# Designing a minibinder against probable chorismate pyruvate-lyase

An arginine set among the valines and leucines of a β-sheet was the most distinctive residue of this binding site. It belonged to the target, a probable chorismate pyruvate-lyase from Aliivibrio fischeri.

Target sequence: MSDINSWCASVLKRVQWQEADTFECSNDLQRYWLLGLDSLSRRLEQHCNVLSVSVLDNTHVNPDKLTVEEEALLSGEVCLRRKVILKGDQQSWVYGRTLIPLSSLQDQPHDLTRQGHTPLGITVFSAQSAHRDKLQVGTIMTERGELFARRSRLWMNNKPMLVAELFLPEAPIYSKEVES

Starting binder, 66 residues: DFRDYLKRKFNLTDDEADRAIAAALEYYRRHGSLDPAAFRAYFRRQGYSDDLITELLAYVIILMYI

This is the structural model for those sequences.
């Protein structure tokens, strides 16, 4: 496969998704990389000198083109679908695909208007900004070996978005020296 | 890489792409959370097109939350 975007997209479609709380990790490295609820990007930064983002694709997607599972988790509006490779020290580590509803990118803070008569939106600075739920994990056999993937819903300012990540063969989750 | 992506998509010079990315990163470092409306208003005042602002916003979302 000569195009990493097409290869990763095909692989991600074949993942058999499992709820995170039923997934049995084989070791602590898998638990660390697959089950963390914090930012994967910030976590990857801790394991390299330079984390960079390569943007592969950027497309508007109508809600009727989403899967049933995606529709159930989002708000029924047009999304920006962005596909990236996160690279640690120039090694391709994670293929990321996000679905960001366009209202999450708009210039009118609708949530502030709804909160305008309540101080909660002002007093919960970082805790209300983002959190993760609906974490699912899976594996898929490829010609490069068995790869792990995860997907989840992120909430930013009380608006949902979906993220799926495919851990590419050079990613730290596959390190052979970590059995200690 | 994101720099080359912006240059191609928006026909930017090296300097223009570097300034846009640096500004987005400075915004990211200055703020503990992201308000998309405030982000867009800030960059619109700097003269950035709405399409370019959307690309920068999505980039910051990846760095901050993904």
């Amino acid at each position: 496969m000569s195009d990493i975007n097409s290869w990763c997209a095909s692989v991600l479609k074949r993942v058999q998704w499992q709820e995170a709380d039923t997934f049995e990790c084989s070791n602590d490295l898998q638990r660390y990389w697959l089950l963390g609820l914090d930012s994967l990007s910030r976590r990857l930064e801790q394991h390299c000198n330079v984390l960079s983002v390569s943007v592969l694709d950027n497309t508007h997607v109508n809600p009727d083109k989403l899967t049933v599972e995606e529709e159930a988790l989002l708000s029924g509006e047009v999304c920006l679908r962005r596909k990236v490779i996160l690279k640690g020290d120039q090694q391709s580590w994670v293929y990321g695909r996000t679905l960001i509803p366009l209202s999450s990118l708009q210039d009118q803070p609708h949530d502030l208007t709804r909160q305008g008569h309540t101080p909660l939106g002002i007093t919960v600075f970082s805790a209300q900004s983002a959190h993760r739920d609906k974490l699912q994990v899976g594996t898929i056999m490829t010609e490069r070996g068995e790869l792990f993937a995860r997907r989840s819903r992120l909430w930013m300012n009380n608006k949902p978005m979906l993220v799926a990540e495919l851990f590419l063969p050079e990613a730290p989750i596959y390190s052979k020296e970590v059995e200690s | 890489d994101f720099r080359d992506y912006l240059k191609r998509k928006f026909n930017l010079t090296d300097d223009e792409a570097d300034r846009a990315i640096a500004a987005a990163l400075e915004y990211y470092r200055r703020h503990g959370s992201l308000d998309p409306a405030a982000f867009r208003a800030y960059f619109r005042r700097q003269g950035y097109s709405d399409d370019l602002i959307t690309e920068l916003l999505a980039y910051v979302i990846i760095l901050m939350y993904i």

Nobody measured binding; all structures and outcomes here were computed predictions. Each round altered the parent sequence, meaning the best design up to that point.

## Round 1: S33G, P36V and I66H

The binder's loop residue Ser33 grazed target Phe125 and Ser129, and Pro36 in helix 3 rested on target Met156. Its C-terminal Ile66 lay against target Thr98 and Val163. Carrying S33G, P36V and I66H, the binder was predicted to bind better than the starting design, and it became the parent sequence.

His66 hydrogen-bonded to target Thr98 and Glu165, Val36 met target Leu105, and Gly33 made only glancing contact. Histidine plausibly suited those polar side chains, but no single change could be credited.

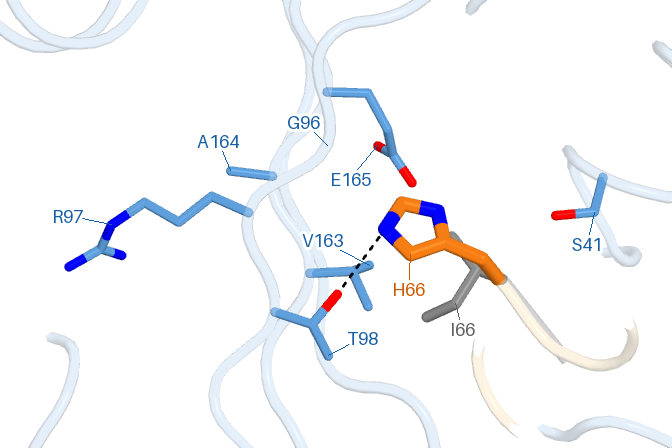
I66H is shown with the old side chain in gray, the new one in orange and target residues, including Thr98, Val163 and Glu165, in blue. Each close-up shows one of several predicted models, with close polar atoms joined by dashes; the description keeps to bonds found in a majority of the models.

## Round 2: L25R

The binder's Leu25, in helix 2, had no lasting contact with the target. Next to the parent sequence, the L25R variant bound better in the prediction, and the change was kept.

Arg25 formed a salt bridge with target Glu45 and a hydrogen bond to the backbone of target Leu51, while binder Tyr28 gained bonds to target Arg42 and Glu45. The long, positive side chain probably helped by reaching an acid that leucine could not use.

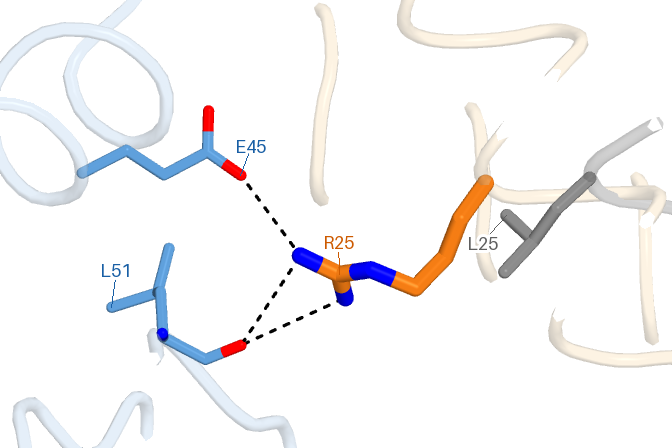
L25R is shown with target Glu45 and Leu51.

## Round 3: E55L

In binder helix 4, Glu55 made a salt bridge with target Arg82 and a hydrogen bond to target Asn58. With E55L, predicted binding suffered badly, so Glu55 stayed.

Leu55 only brushed those partners, and the backbone bond between binder Phe2 and target Val53 disappeared. Leucine offered neither charge nor a hydrogen-bonding group, which likely explained the loss.

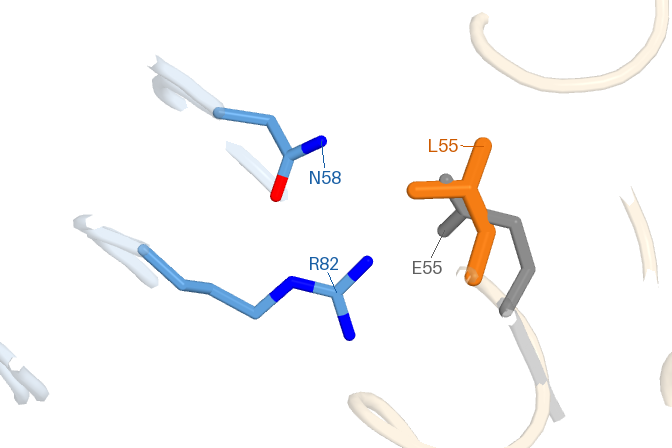
E55L is shown with target Asn58 and Arg82.

## Round 4: H66I

The binder's His66 lay against target Gly96, Val163 and Glu165, bonding to Thr98 and Glu165 through its ring and to Arg132 and Arg150 through its backbone. In modelled binding, the H66I variant was impaired, and it was set aside.

Ile66 still touched Val163 and Glu165 and made a backbone bond with target Leu40, but histidine's hydrogen bonds were gone. Their loss may have mattered in this particular parent sequence, although contacts also shifted around binder residues 28 to 35.

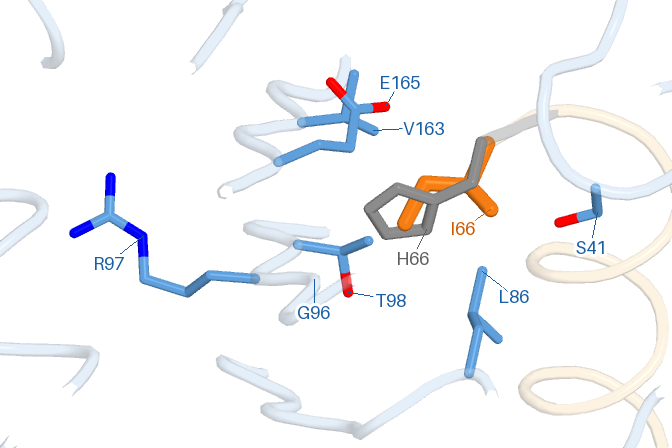
H66I is shown with target Thr98, Val163 and Glu165.

## Round 5: Y59E

Tyr59, in binder helix 4, leaned on target Val53. Carrying Y59E, the binder was expected to bind worse than the parent sequence, so tyrosine remained.

Glu59 still reached Val53, but a carboxylate was probably a poorer neighbor for valine than an aromatic ring. The salt bridge from binder Arg25 to target Glu45 was also lost.

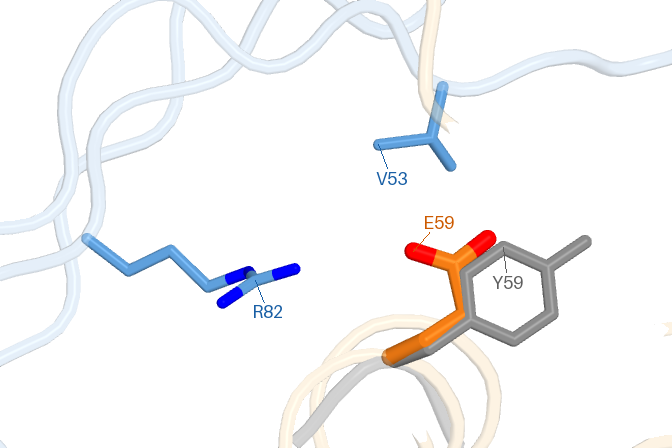
Y59E is shown with target Val53 and Arg82.

## Round 6: I62F

Further along binder helix 4, Ile62 touched target Arg82 and Val84, and its backbone bonded to target Ser41. Compared with the parent sequence, the I62F variant was computed to bind worse and was dropped.

Phe62 contacted target Val84, Leu86 and Gly96 but gave up Arg82 and Ser41, while binder Tyr28 lost contacts with target Arg42 and Glu45. The larger ring may have altered how the binder sat on the sheet.

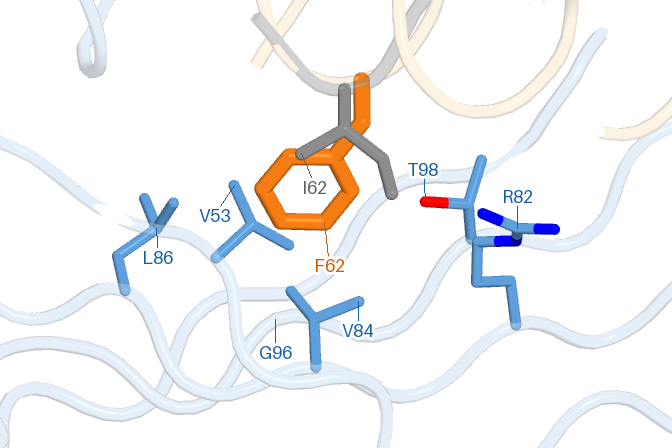
I62F is shown with target Arg82, Val84, Leu86 and Gly96.

## Round 7: E55S

The binder's Glu55, partner of target Asn58 and Arg82, was changed to serine. Under E55S, modelled binding suffered greatly, and the parent sequence stood.

Ser55 scarcely reached Arg82. Since both a small polar residue and a hydrophobic one had fared so poorly, the position seemed to need glutamate's charge, its reach, or both.

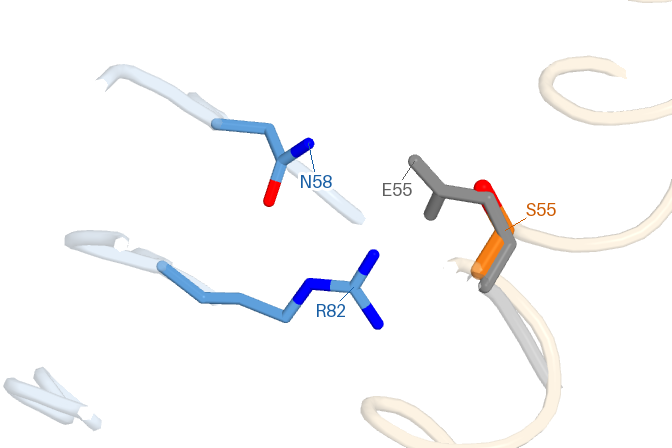
E55S is shown with target Asn58 and Arg82.

## Round 8: H66L

This change replaced the binder's His66, whose ring bonded to target Thr98 and Glu165. Binding-wise, the H66L variant was predicted to be about unchanged, and it was not adopted.

Leu66 nestled against target Leu86, Val163 and Glu165 and kept the backbone bond to target Arg132. Nonpolar contact apparently could make up for the ring's hydrogen bonds.

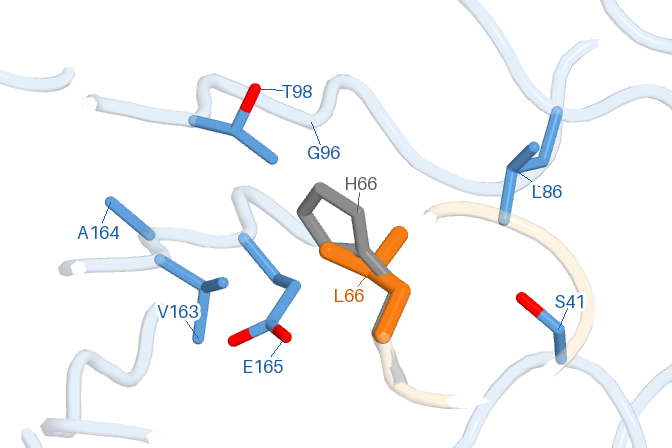
H66L is shown with target Leu86, Val163 and Glu165.

## Round 9: H31N

His31, in the loop after binder helix 2, bonded through its backbone to target Arg42. Carrying H31N, the binder was predicted to bind slightly better, and the change was carried forward.

Asn31 made the same backbone bond, so the contacts did not explain the small gain.

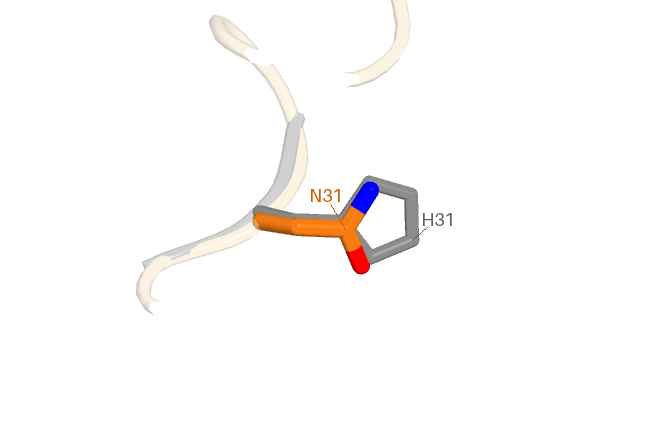
H31N is shown with no target residue near enough to be drawn.

## Round 10: R29W, N31D and Y65W

In the binder, Arg29 of helix 2 had no stable target contact, Asn31 bonded to target Arg42, and Tyr65 of helix 4 lay on target Leu154, Met156 and Met161. Next to the parent sequence, the variant with R29W, N31D and Y65W bound worse in the model and was discarded.

Trp65 touched target Ala130 and Leu154 but left the methionines. Asp31 lost the Arg42 bond, and Trp29 only skimmed that arginine. Either loss could have contributed, but the changes were not tested separately.

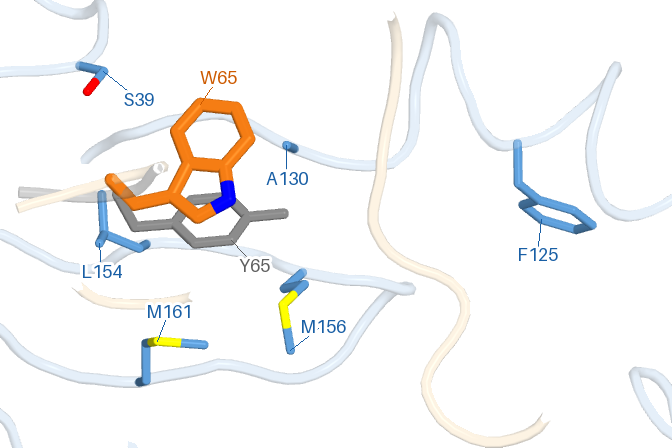
Y65W is shown with target Ala130, Leu154, Met156 and Met161.

## Round 11: H66F

Besides its ring's bonds to target Thr98 and Glu165, the binder's His66 now shared a backbone bond with target Leu40. With H66F, computed binding suffered, so histidine was retained.

Phe66 spread across target Val84, Leu86, Gly96, Thr98, Val163 and Glu165, yet lacked those bonds. As leucine had been tolerated, the trouble was probably the ring's bulk or shape more than its lack of polarity.

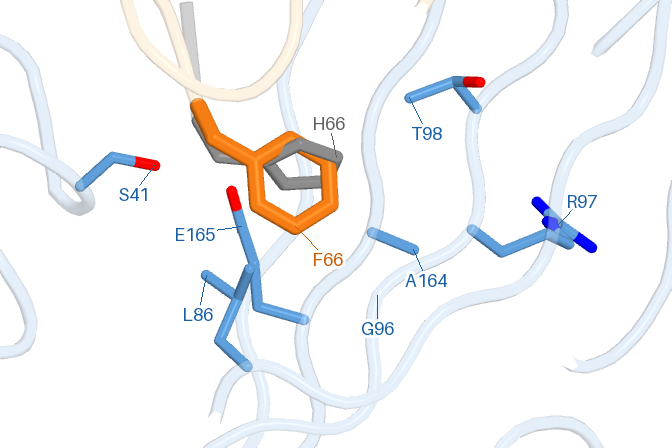
H66F is shown with target Leu86, Gly96, Thr98 and Glu165.

## Round 12: R25Y, G32P, Y48F and Y65F

The binder's Arg25 paired with target Glu45, its loop residues Gly32 and Tyr48 had no persistent partners, and its Tyr65 covered target Leu154, Met156 and Met161. In predicted binding, the variant with R25Y, G32P, Y48F and Y65F was impaired, and none of the changes was kept.

Tyr25 made a hydrogen bond to Glu45 in place of the salt bridge. Phe65 preserved the hydrophobic contacts, Pro32 grazed target Arg42, and Phe48 stayed off the interface. The lost charge pair or a stiffer loop may have been responsible, though neither was isolated.

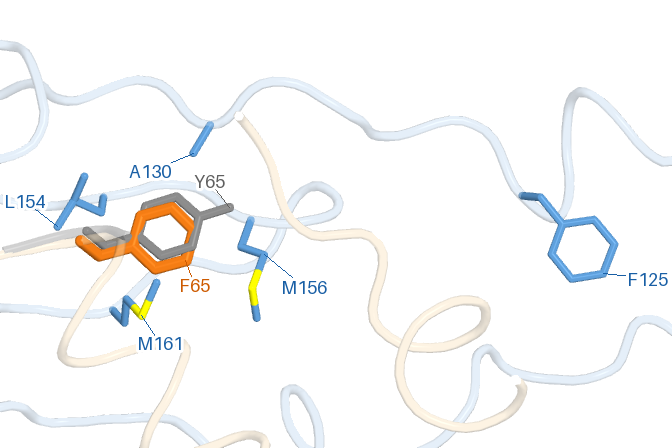
Y65F is shown with target Ala130, Leu154, Met156 and Met161.

## Round 13: H66I

The binder's His66, still bonded to target Thr98 and Glu165, again became isoleucine, this time alongside Asn31. Carrying H66I, the binder was modelled to bind slightly better, and it became the parent sequence.

Ile66 rested against target Thr98 and Val163 and kept backbone bonds to target Leu40 and Arg132. The contacts did not explain the reversal from round 4, which suggested that the choice between these residues was close or depended on context.

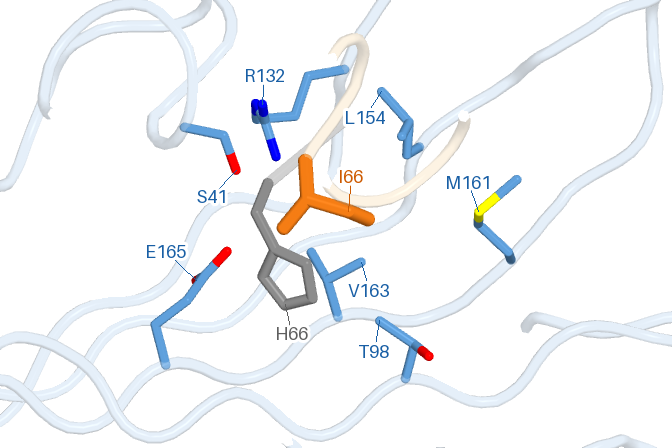
H66I is shown with target Thr98, Arg132, Val163 and Glu165.

## Round 14: E26A, A58L, I62T and I66H

Glu26 in binder helix 2 had no regular target contact. In helix 4, Ala58 touched target Arg82 and Ile62 touched target Arg82 and Val84, while the terminal Ile66 met target Thr98 and Val163. Against the parent sequence, the variant with E26A, A58L, I62T and I66H was predicted to bind better, and all four changes were kept.

Leu58 reached target Leu80, Arg82 and Leu105, and Thr62 hydrogen-bonded to Arg82 while touching target Val53. His66 regained its polar bonds, and Ala26 remained uninvolved. Fuller contact around Arg82 was a plausible cause, but the gain belonged to the set as a whole.

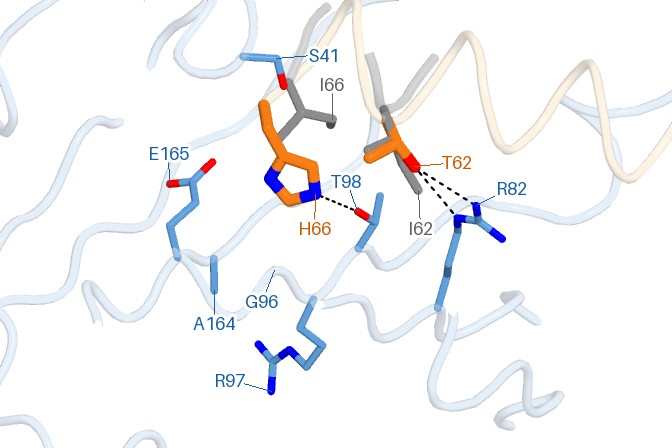
I66H and I62T are shown with target Ser41, Arg82, Thr98 and Glu165.

## Round 15: A20G

Ala20, in binder helix 2, made no consistent contact with the target. With A20G, predicted binding improved slightly, and the change was retained.

Gly20 made none either. Elsewhere, the salt bridge from binder Glu55 to target Arg82 reappeared and binder Thr62 met target Val84, so any benefit was presumably indirect.

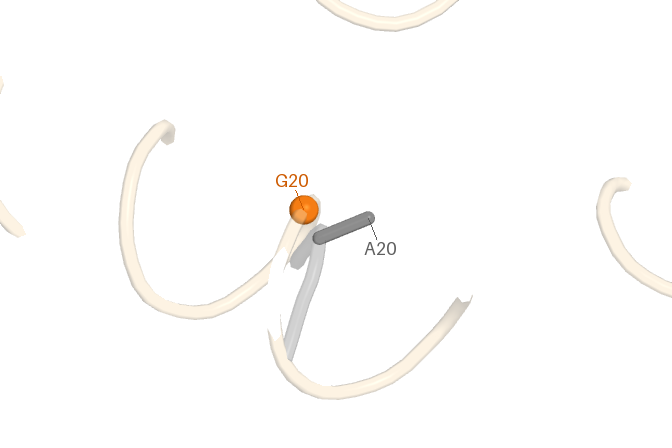
A20G is shown with no target residue near enough to be drawn.

## What the target wanted from a binder

The round 15 design was the best overall and was predicted to bind far better than the start. It carried A20G, L25R, E26A, H31N, S33G, P36V, A58L, I62T and I66H.

Final sequence: DFRDYLKRKFNLTDDEADRGIAAARAYYRRNGGLDVAAFRAYFRRQGYSDDLITELLLYVITLMYH

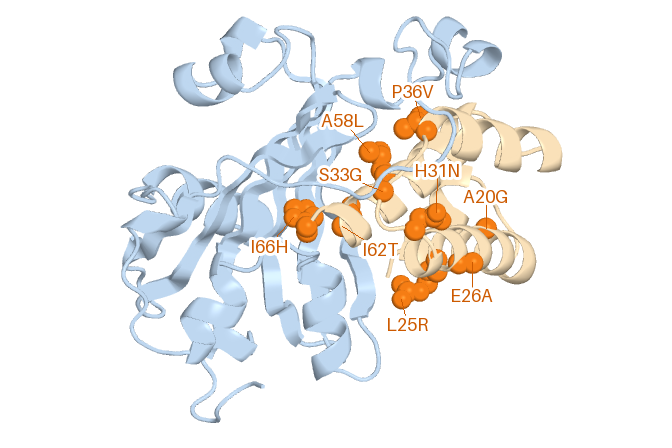
The final complex is shown with the target in pale blue, the binder in pale orange and side chains that differ from the start as orange spheres.

The predictions favored a helix that gave the target's sheet hydrophobic cover and its Arg82 polar partners. The clearest preference was for glutamate at binder position 55. Leu58 and Thr62, introduced together, also surrounded that arginine. Binder Tyr59 covered target Val53, while binder Ile61 and Tyr65 covered target Met156 and Met161. At position 66, histidine supplied bonds to target Thr98 and Glu165, although leucine did about as well and isoleucine gave mixed results.

Away from that helix, the predictions favored arginine at binder position 25, opposite target Glu45. They most strongly disfavored replacing Glu55 with leucine or serine. They also went against an acid at position 59 and phenylalanine at 62 or 66, even where the ring reached more of the sheet.